User: The target is an acyl-CoA thioesterase from Micrococcales.

Target sequence: MPSYTHRVRVPEIDNQGYVFNSRYLEIADAALTEFLRAGRLTLDALRISGFDPSVVETTVRYRLPAKLDDLLRVETQCVRVGVSSFEMSFEISRDEKPVATIRTVYVNVDPSTDRSRPMPEVVTDYLRGANEAHTAGTSHIPTATVLH

Starting binder: SELTERQRRYFERRGEKMAAFFRAKGFDAEYRDFELTIRGDRKRARRRDRLYFRLLRLLRENPGLLLDN

Predicted structure:
Amino acid sequence: MPSYTHRVRVPEIDNQGYVFNSRYLEIADAALTEFLRAGRLTLDALRISGFDPSVVETTVRYRLPAKLDDLLRVETQCVRVGVSSFEMSFEISRDEKPVATIRTVYVNVDPSTDRSRPMPEVVTDYLRGANEAHTAGTSHIPTATVLH
Amino acid sequence: SELTERQRRYFERRGEKMAAFFRAKGFDAEYRDFELTIRGDRKRARRRDRLYFRLLRLLRENPGLLLDN
Repeated sequence: MPSYTHRVRVPEIDNQGYVFNSRYLEIADAALTEFLRAGRLTLDALRISGFDPSVVETTVRYRLPAKLDDLLRVETQCVRVGVSSFEMSFEISRDEKPVATIRTVYVNVDPSTDRSRPMPEVVTDYLRGANEAHTAGTSHIPTATVLH
Repeated sequence: SELTERQRRYFERRGEKMAAFFRAKGFDAEYRDFELTIRGDRKRARRRDRLYFRLLRLLRENPGLLLDN
């Protein structure tokens, strides 16, 4: 399962010594980018191919505060895949303790019309594969031959 | 793990302030039971006004939003 690690830095801390609530949205954005990169899908290349996701809704559930120098692990999961929309879950933890959960709904947008459009098949194939692994509830990873 | 009373009060205060701020900026936002939800307009036609870009812009323009009184 793809994960992303973020170390909390000084600019991210409020006057109580905790991470600003809005910083988790920026962390989720970075986690999505890394999740796509793990599938060999860079956002620049995908934008040219007709993938331009925009956030429609985001929900943050807070569990524990985070502090300076915490190492936050972000586990990224695809929880729903449609034709032009998809939903991601970002589980943020410190030392295996839940810190926050983020659920974000994205829609693929055509920048020339600002309307939704179907996602490229390479993207939906990747998201469906990740979603199937998530919903199967198993930890097995197929033994894969190194790709050369 | 379980929140201390001070941490619980912190999240309640910060969550409601955040929701109120985004509501004042035109978002559909609410905070309830440690959960903040922010929704954009799904019928929005212009890319620059999408929730994601507006949130990042608002954060950059309002560094004092996250300070507590």

Advisor: All structures and binding outcomes here are predictions from modeling, not measurements.

User: Is S1I/E35L/I38N beneficial, detrimental or neutral?

Advisor: Strongly detrimental, as predicted, with no reliable bound arrangement. In the starting binder, strand residue E35 forms a salt bridge with target R61, which leucine cannot make. I38 pairs backbones with target T58, while S1 only grazes the target. No single swap can be blamed.

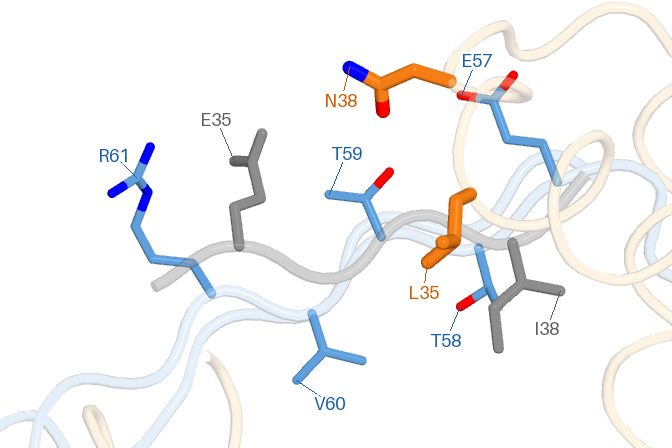
E35L and I38N overlaid on the earlier pose near target T58 and R61, with old side chains gray, new ones orange and target residues blue. In every panel, a dashed line is a polar contact in that particular model; the discussion ignores those that don't recur across predictions.

User: Would I regret ordering L3I/L36Q/R46Q?

Advisor: Probably; predicted binding gets far worse, and the binder's placement is uncertain. L3 normally rests against target L64, L36 pairs backbones with target V60, and R46 is peripheral. A polar residue at 36 may unsettle the strand, but that swap is not isolated.

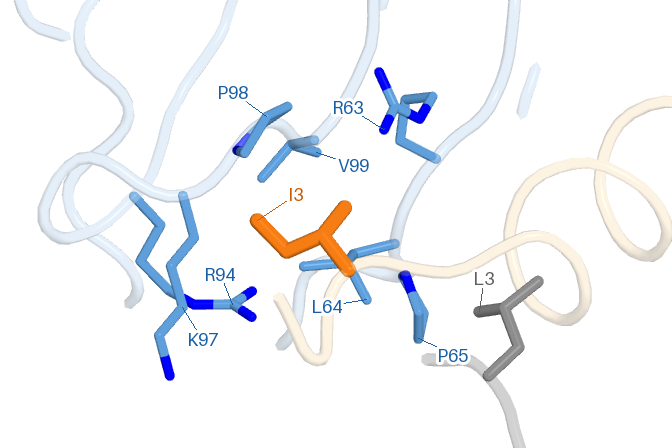
L3I overlaid on the earlier pose near target R63, L64 and P65.

User: Is binding preserved with E2N/I38V?

Advisor: Yes, essentially, according to the prediction. N2, in the opening loop, gains only a glancing contact with target L64. V38 keeps the backbone hydrogen bonding to target T58.

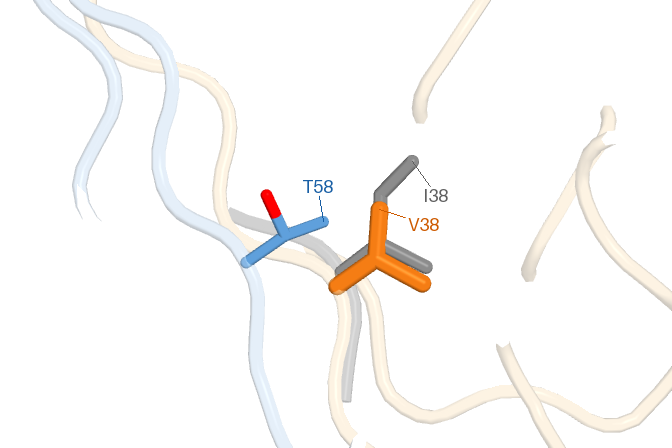
I38V beside target T58.

User: Which label fits F11L/L36I/I38V?

Advisor: Detrimental in the model. On the first helix, F11 covers target Y62, L64 and P65, whereas leucine reaches only Y62. Both strand swaps keep their backbone pairing, and I36 adds packing. Losing the ring's reach is a plausible cause, though unproven.

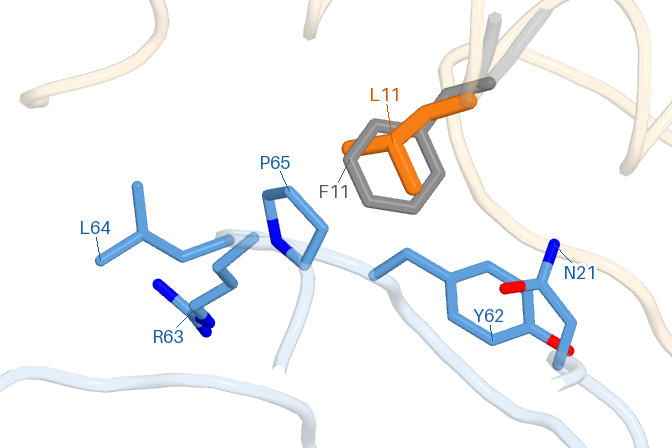
F11L near target Y62, L64 and P65.

User: Would I regret I38V alone?

Advisor: Not really; predicted binding is unchanged. Valine keeps the pairing with target T58 and also nestles against it. Both side chains are beta-branched and suit strands, which may make them interchangeable here.

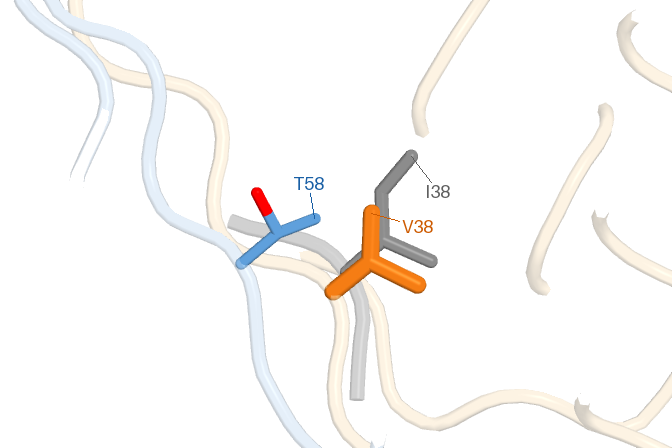
I38V next to target T58.

User: Does binding survive L67M?

Advisor: Yes, it is predicted to stay about the same. L67, in the binder's tail, has no stable partner. Methionine reaches target N15, to no apparent benefit.

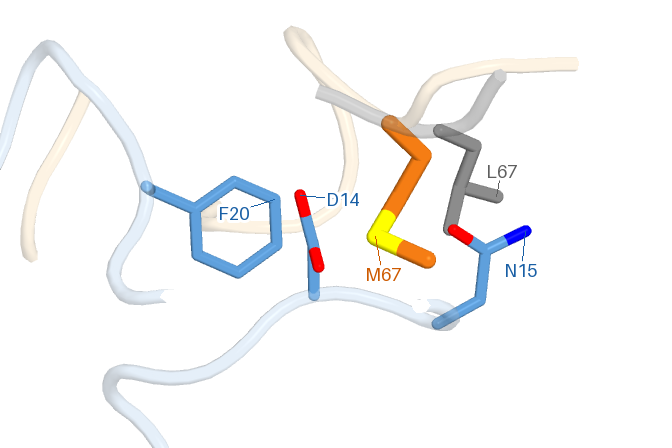
L67M near target D14, N15 and F20.

User: How would you label L3F/E35L/R50W?

Advisor: Strongly detrimental by prediction, with no dependable complex. Bulky rings replace L3, beside target L64, and R50, which skims target S54 from the second helix. E35L again removes the charge that pairs with target R61, a suggestive coincidence rather than proof.

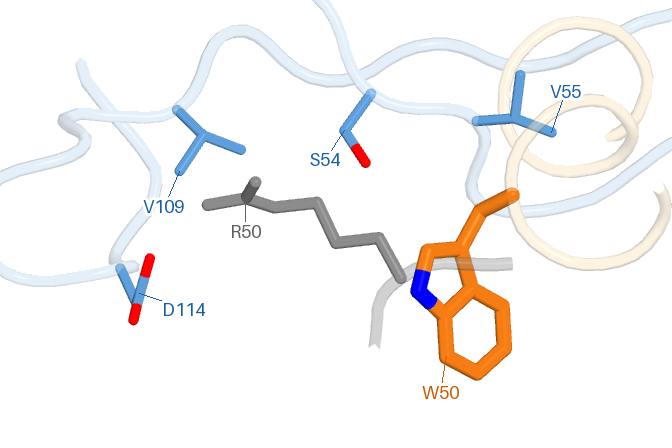
R50W overlaid on the earlier pose near target S54 and V55.

User: Is E35D an order I'd regret?

Advisor: Not really; modeled binding holds level. Aspartate retains the salt bridge to target R61 and the contact with target T59, suggesting that a shorter acid serves equally well.

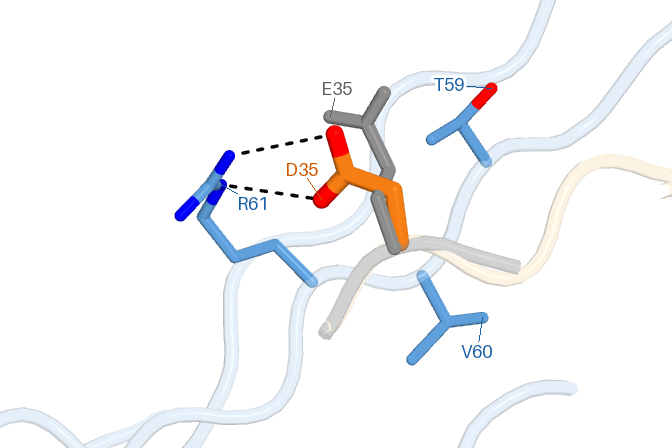
E35D beside target T59, V60 and R61.

User: Is binding preserved in Y10W/G15A/R46E?

Advisor: No, it is predicted to fall. On the first helix, Y10 lies against target D14, Q16 and Y18. Tryptophan hydrogen-bonds to the first two but packs only against Y18. Positions 15 and 46 remain marginal, and binder Y31 loses target Y62. The cause could lie with any of the swaps.

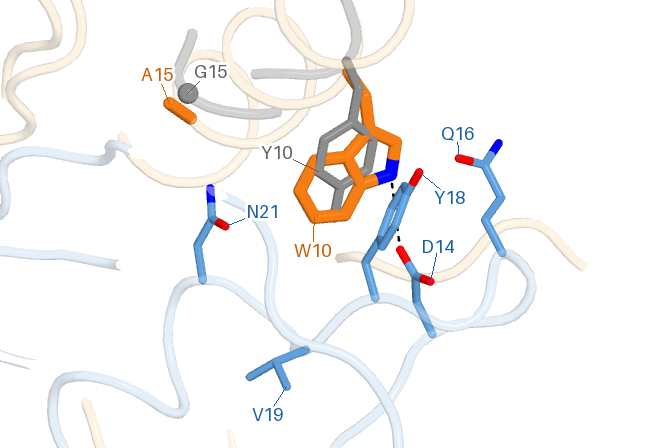
Y10W and G15A near target D14, Q16, Y18 and N21.

User: Beneficial, detrimental or neutral for I38V/A45P?

Advisor: Neutral, as modeled. V38 again holds the pairing with target T58. Proline gives up A45's faint contact with target D114, and is probably tolerated because it sits at the start of the second helix.

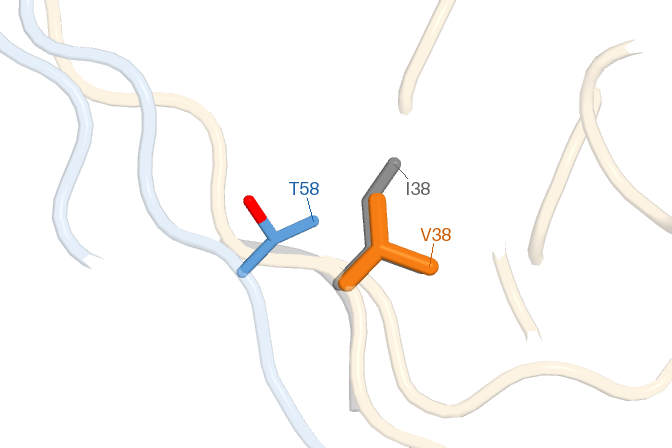
I38V alongside target T58.

User: Would I regret G15H?

Advisor: Probably; predicted binding gets worse. G15, on the first helix, only brushes target N21, while histidine presses against target N21 and Y62. Added contact might mean crowding here, with glycine leaving room for the helix to sit close.

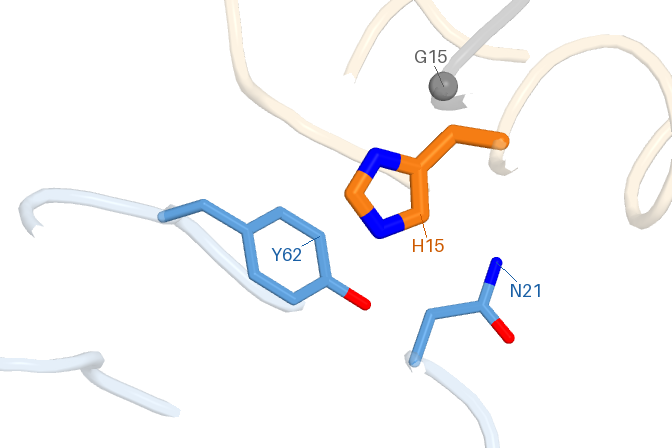
G15H near target N21 and Y62.

User: Does R44E preserve binding?

Advisor: Essentially yes, in the prediction. This loop arginine hardly meets target D114, and glutamate makes no lasting contact, so the charge here seems unimportant. No swap so far is carried forward, and the starting binder remains the running best.

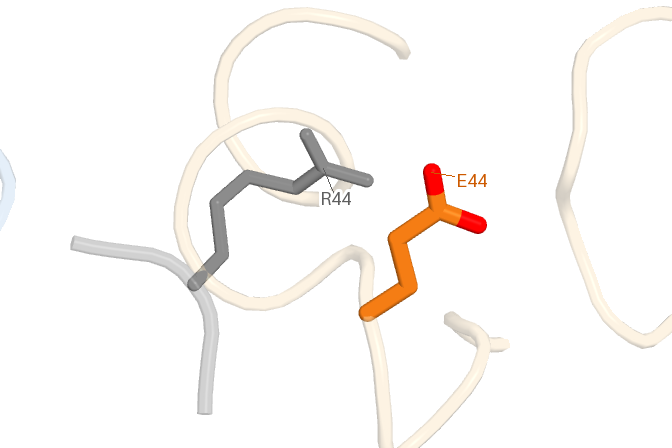
R44E with the old binder overlaid on the new pose and no target residue close enough to draw.

User: What label does L3M/F34D/L65Y get?

Advisor: Beneficial, by prediction, and this design becomes the running best. The binder shifts, with position 3 moving from target L64 to target R63. Loop residue D34 keeps the backbone pairing with target Y62, and Y65 has no consistent partner. Binder F53 picks up target V55 and V56, while binder Y52 loses target D29 and V55. These exchanges don't reveal which swap helps.

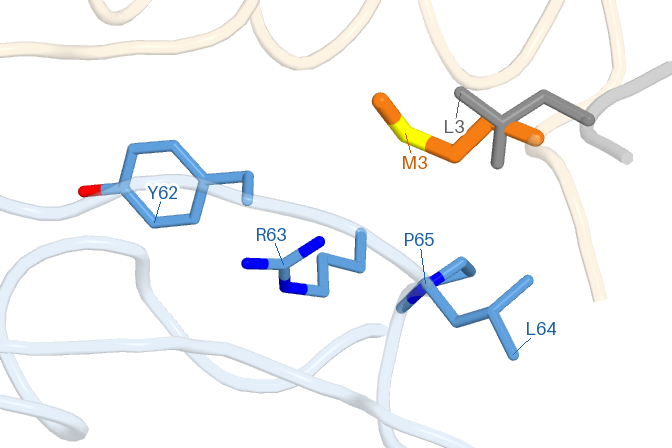
L3M near target R63 and L64.

User: On that background, would I regret M3F/L56F/E61V?

Advisor: Probably; modeled binding declines. The pose moves, and F3 spreads across target Y62 through P65 as binder F11 loses target Y62 and L64. On the second helix, F56 loosens leucine's contact with target L25, and V61 drops a slight touch on target F20. The rings at 3 and 11 may be competing.

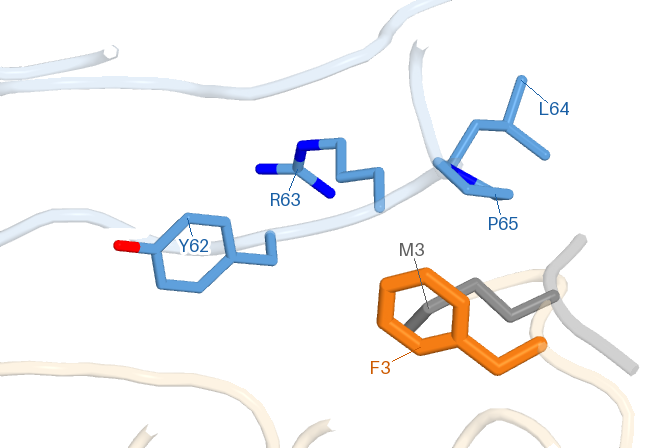
M3F near target Y62, R63, L64 and P65.

User: Is binding preserved with E2N/M18L?

Advisor: Preserved and improved, the model predicts, so both swaps join the running best. N2 settles against target L64, which glutamate only grazed. L18, on the first helix, packs against target N21 and S22, where methionine had no firm contact. Binder R14 also gains hydrogen bonds to target N15 and N21. E2N was in a neutral design earlier, which hints at M18L, but the background differs.

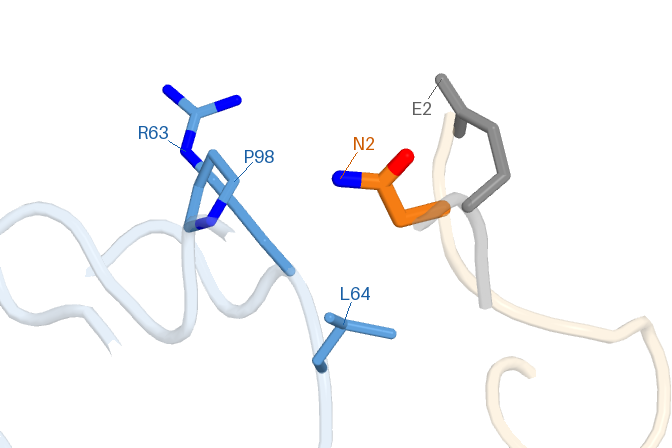
E2N near target R63 and L64.

User: Choose a label for Y10W/G15L/L36E.

Advisor: Strongly detrimental in the prediction, which finds no trustworthy binding mode. The design replaces the tyrosine bonded to target D14, adds bulk near target N21, and puts a charge on the strand opposite target V60. Any of these might contribute.

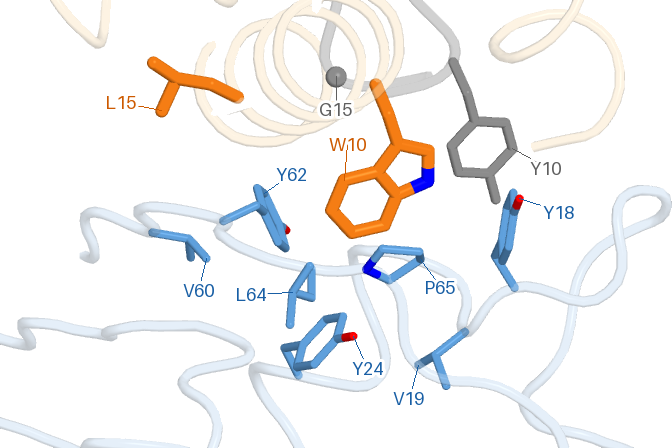
Y10W and G15L near target Y18, V19 and Y62.

User: Would I regret M3F by itself?

Advisor: Probably; predicted binding is weaker. Methionine contacts target R63, while phenylalanine covers target Y62 through P65. Binder F11 again loses target Y62 and L64, and binder R14 loses its bond to target N15. With the swap isolated, the idea that F3 displaces F11 gains support.

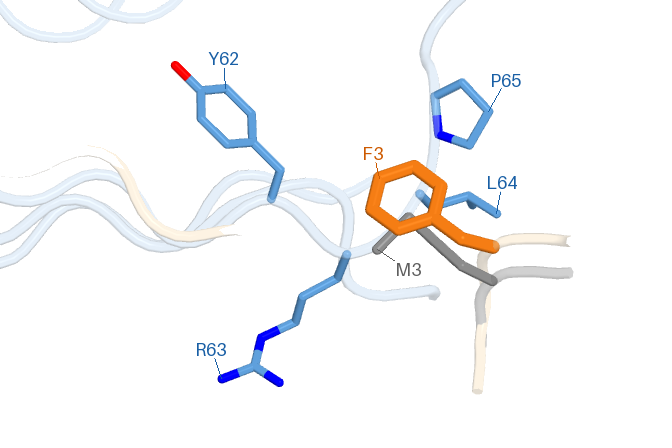
M3F beside target Y62, R63, L64 and P65.

User: Does Q7D/D34F/L36F keep its binding?

Advisor: No, it is predicted to drop sharply. D7, on the first helix, keeps its contact with target P65 and adds a hydrogen bond to target Y18. F34 and F36 retain their backbone pairing. However, binder N2 loses target L64, and binder R14 loses target N15 and N21. These changes don't clearly explain so large a fall.

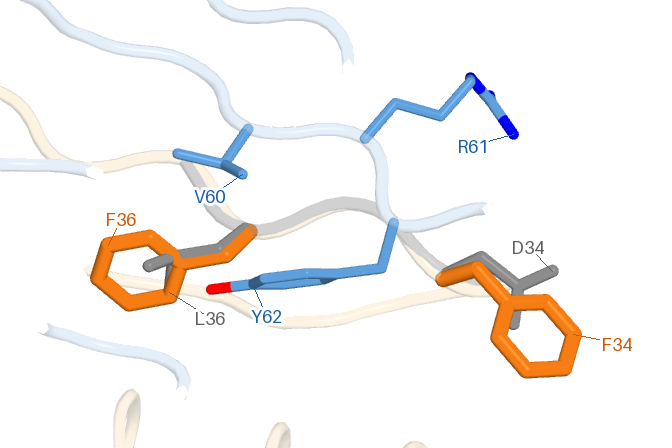
L36F and D34F beside target V60, R61 and Y62.

User: Is D49N beneficial, detrimental or neutral?

Advisor: Beneficial, as predicted, and it is carried forward. On the second helix, D49 lies against target S54 and V55. Asparagine keeps the S54 contact and hydrogen-bonds to the V55 backbone. Its amide can donate a hydrogen bond where charged aspartate cannot, which likely explains the gain.

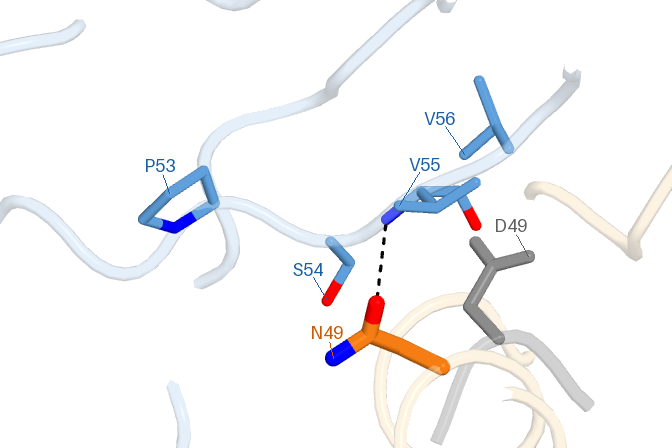
D49N near target S54 and V55.

User: Which design is best overall, and what does this target want?

Advisor: The best carries E2N/L3M/M18L/F34D/D49N/L65Y and is predicted to bind far better than the start, with a confidently modeled interface.

Final binder: SNMTERQRRYFERRGEKLAAFFRAKGFDAEYRDDELTIRGDRKRARRRNRLYFRLLRLLRENPGYLLDN

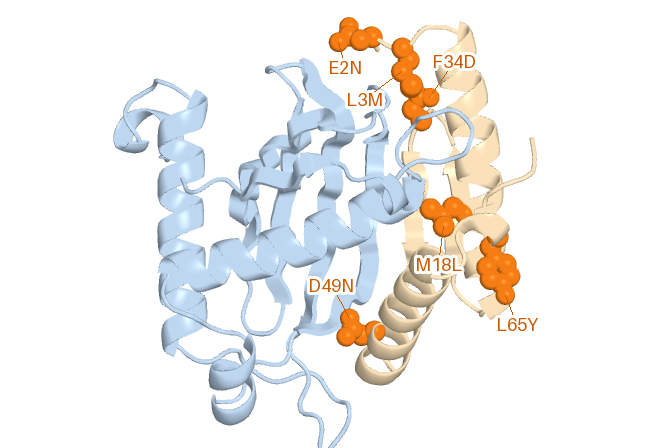
The final complex, with the target pale blue, the binder pale orange and changed side chains as orange spheres.

The predictions favor a binder whose residues 34 to 40 pair backbones with the target strand from V56 to Y62. Along it, they favor an acid at 35 for target R61, arginine at 39 for target E57, and isoleucine or valine at 38. Leucine is the safest choice at 36, since every replacement appears in a poorer design, though never alone.

On the first helix, the modeled interface relies on Y10 against target D14, Q16 and Y18, and on F11 against target Y62, L64 and P65. Methionine at 3, leucine at 18 and aspartate at 34 belong to improved designs, but share the credit with other swaps.

On the second helix, the predictions favor a neutral hydrogen-bond donor, asparagine, at 49. Binder Y52, F53 and L56 supply hydrophobic packing around target V55 and L25, while binder R60 pairs with target E26 and the tail covers target F20.

The predictions argue against bulk at 15, phenylalanine at 3 and, less certainly, losing the acid at 35 or the ring at 11. Extra contacts appear to be a poor trade when they dislodge those already holding the binder in place.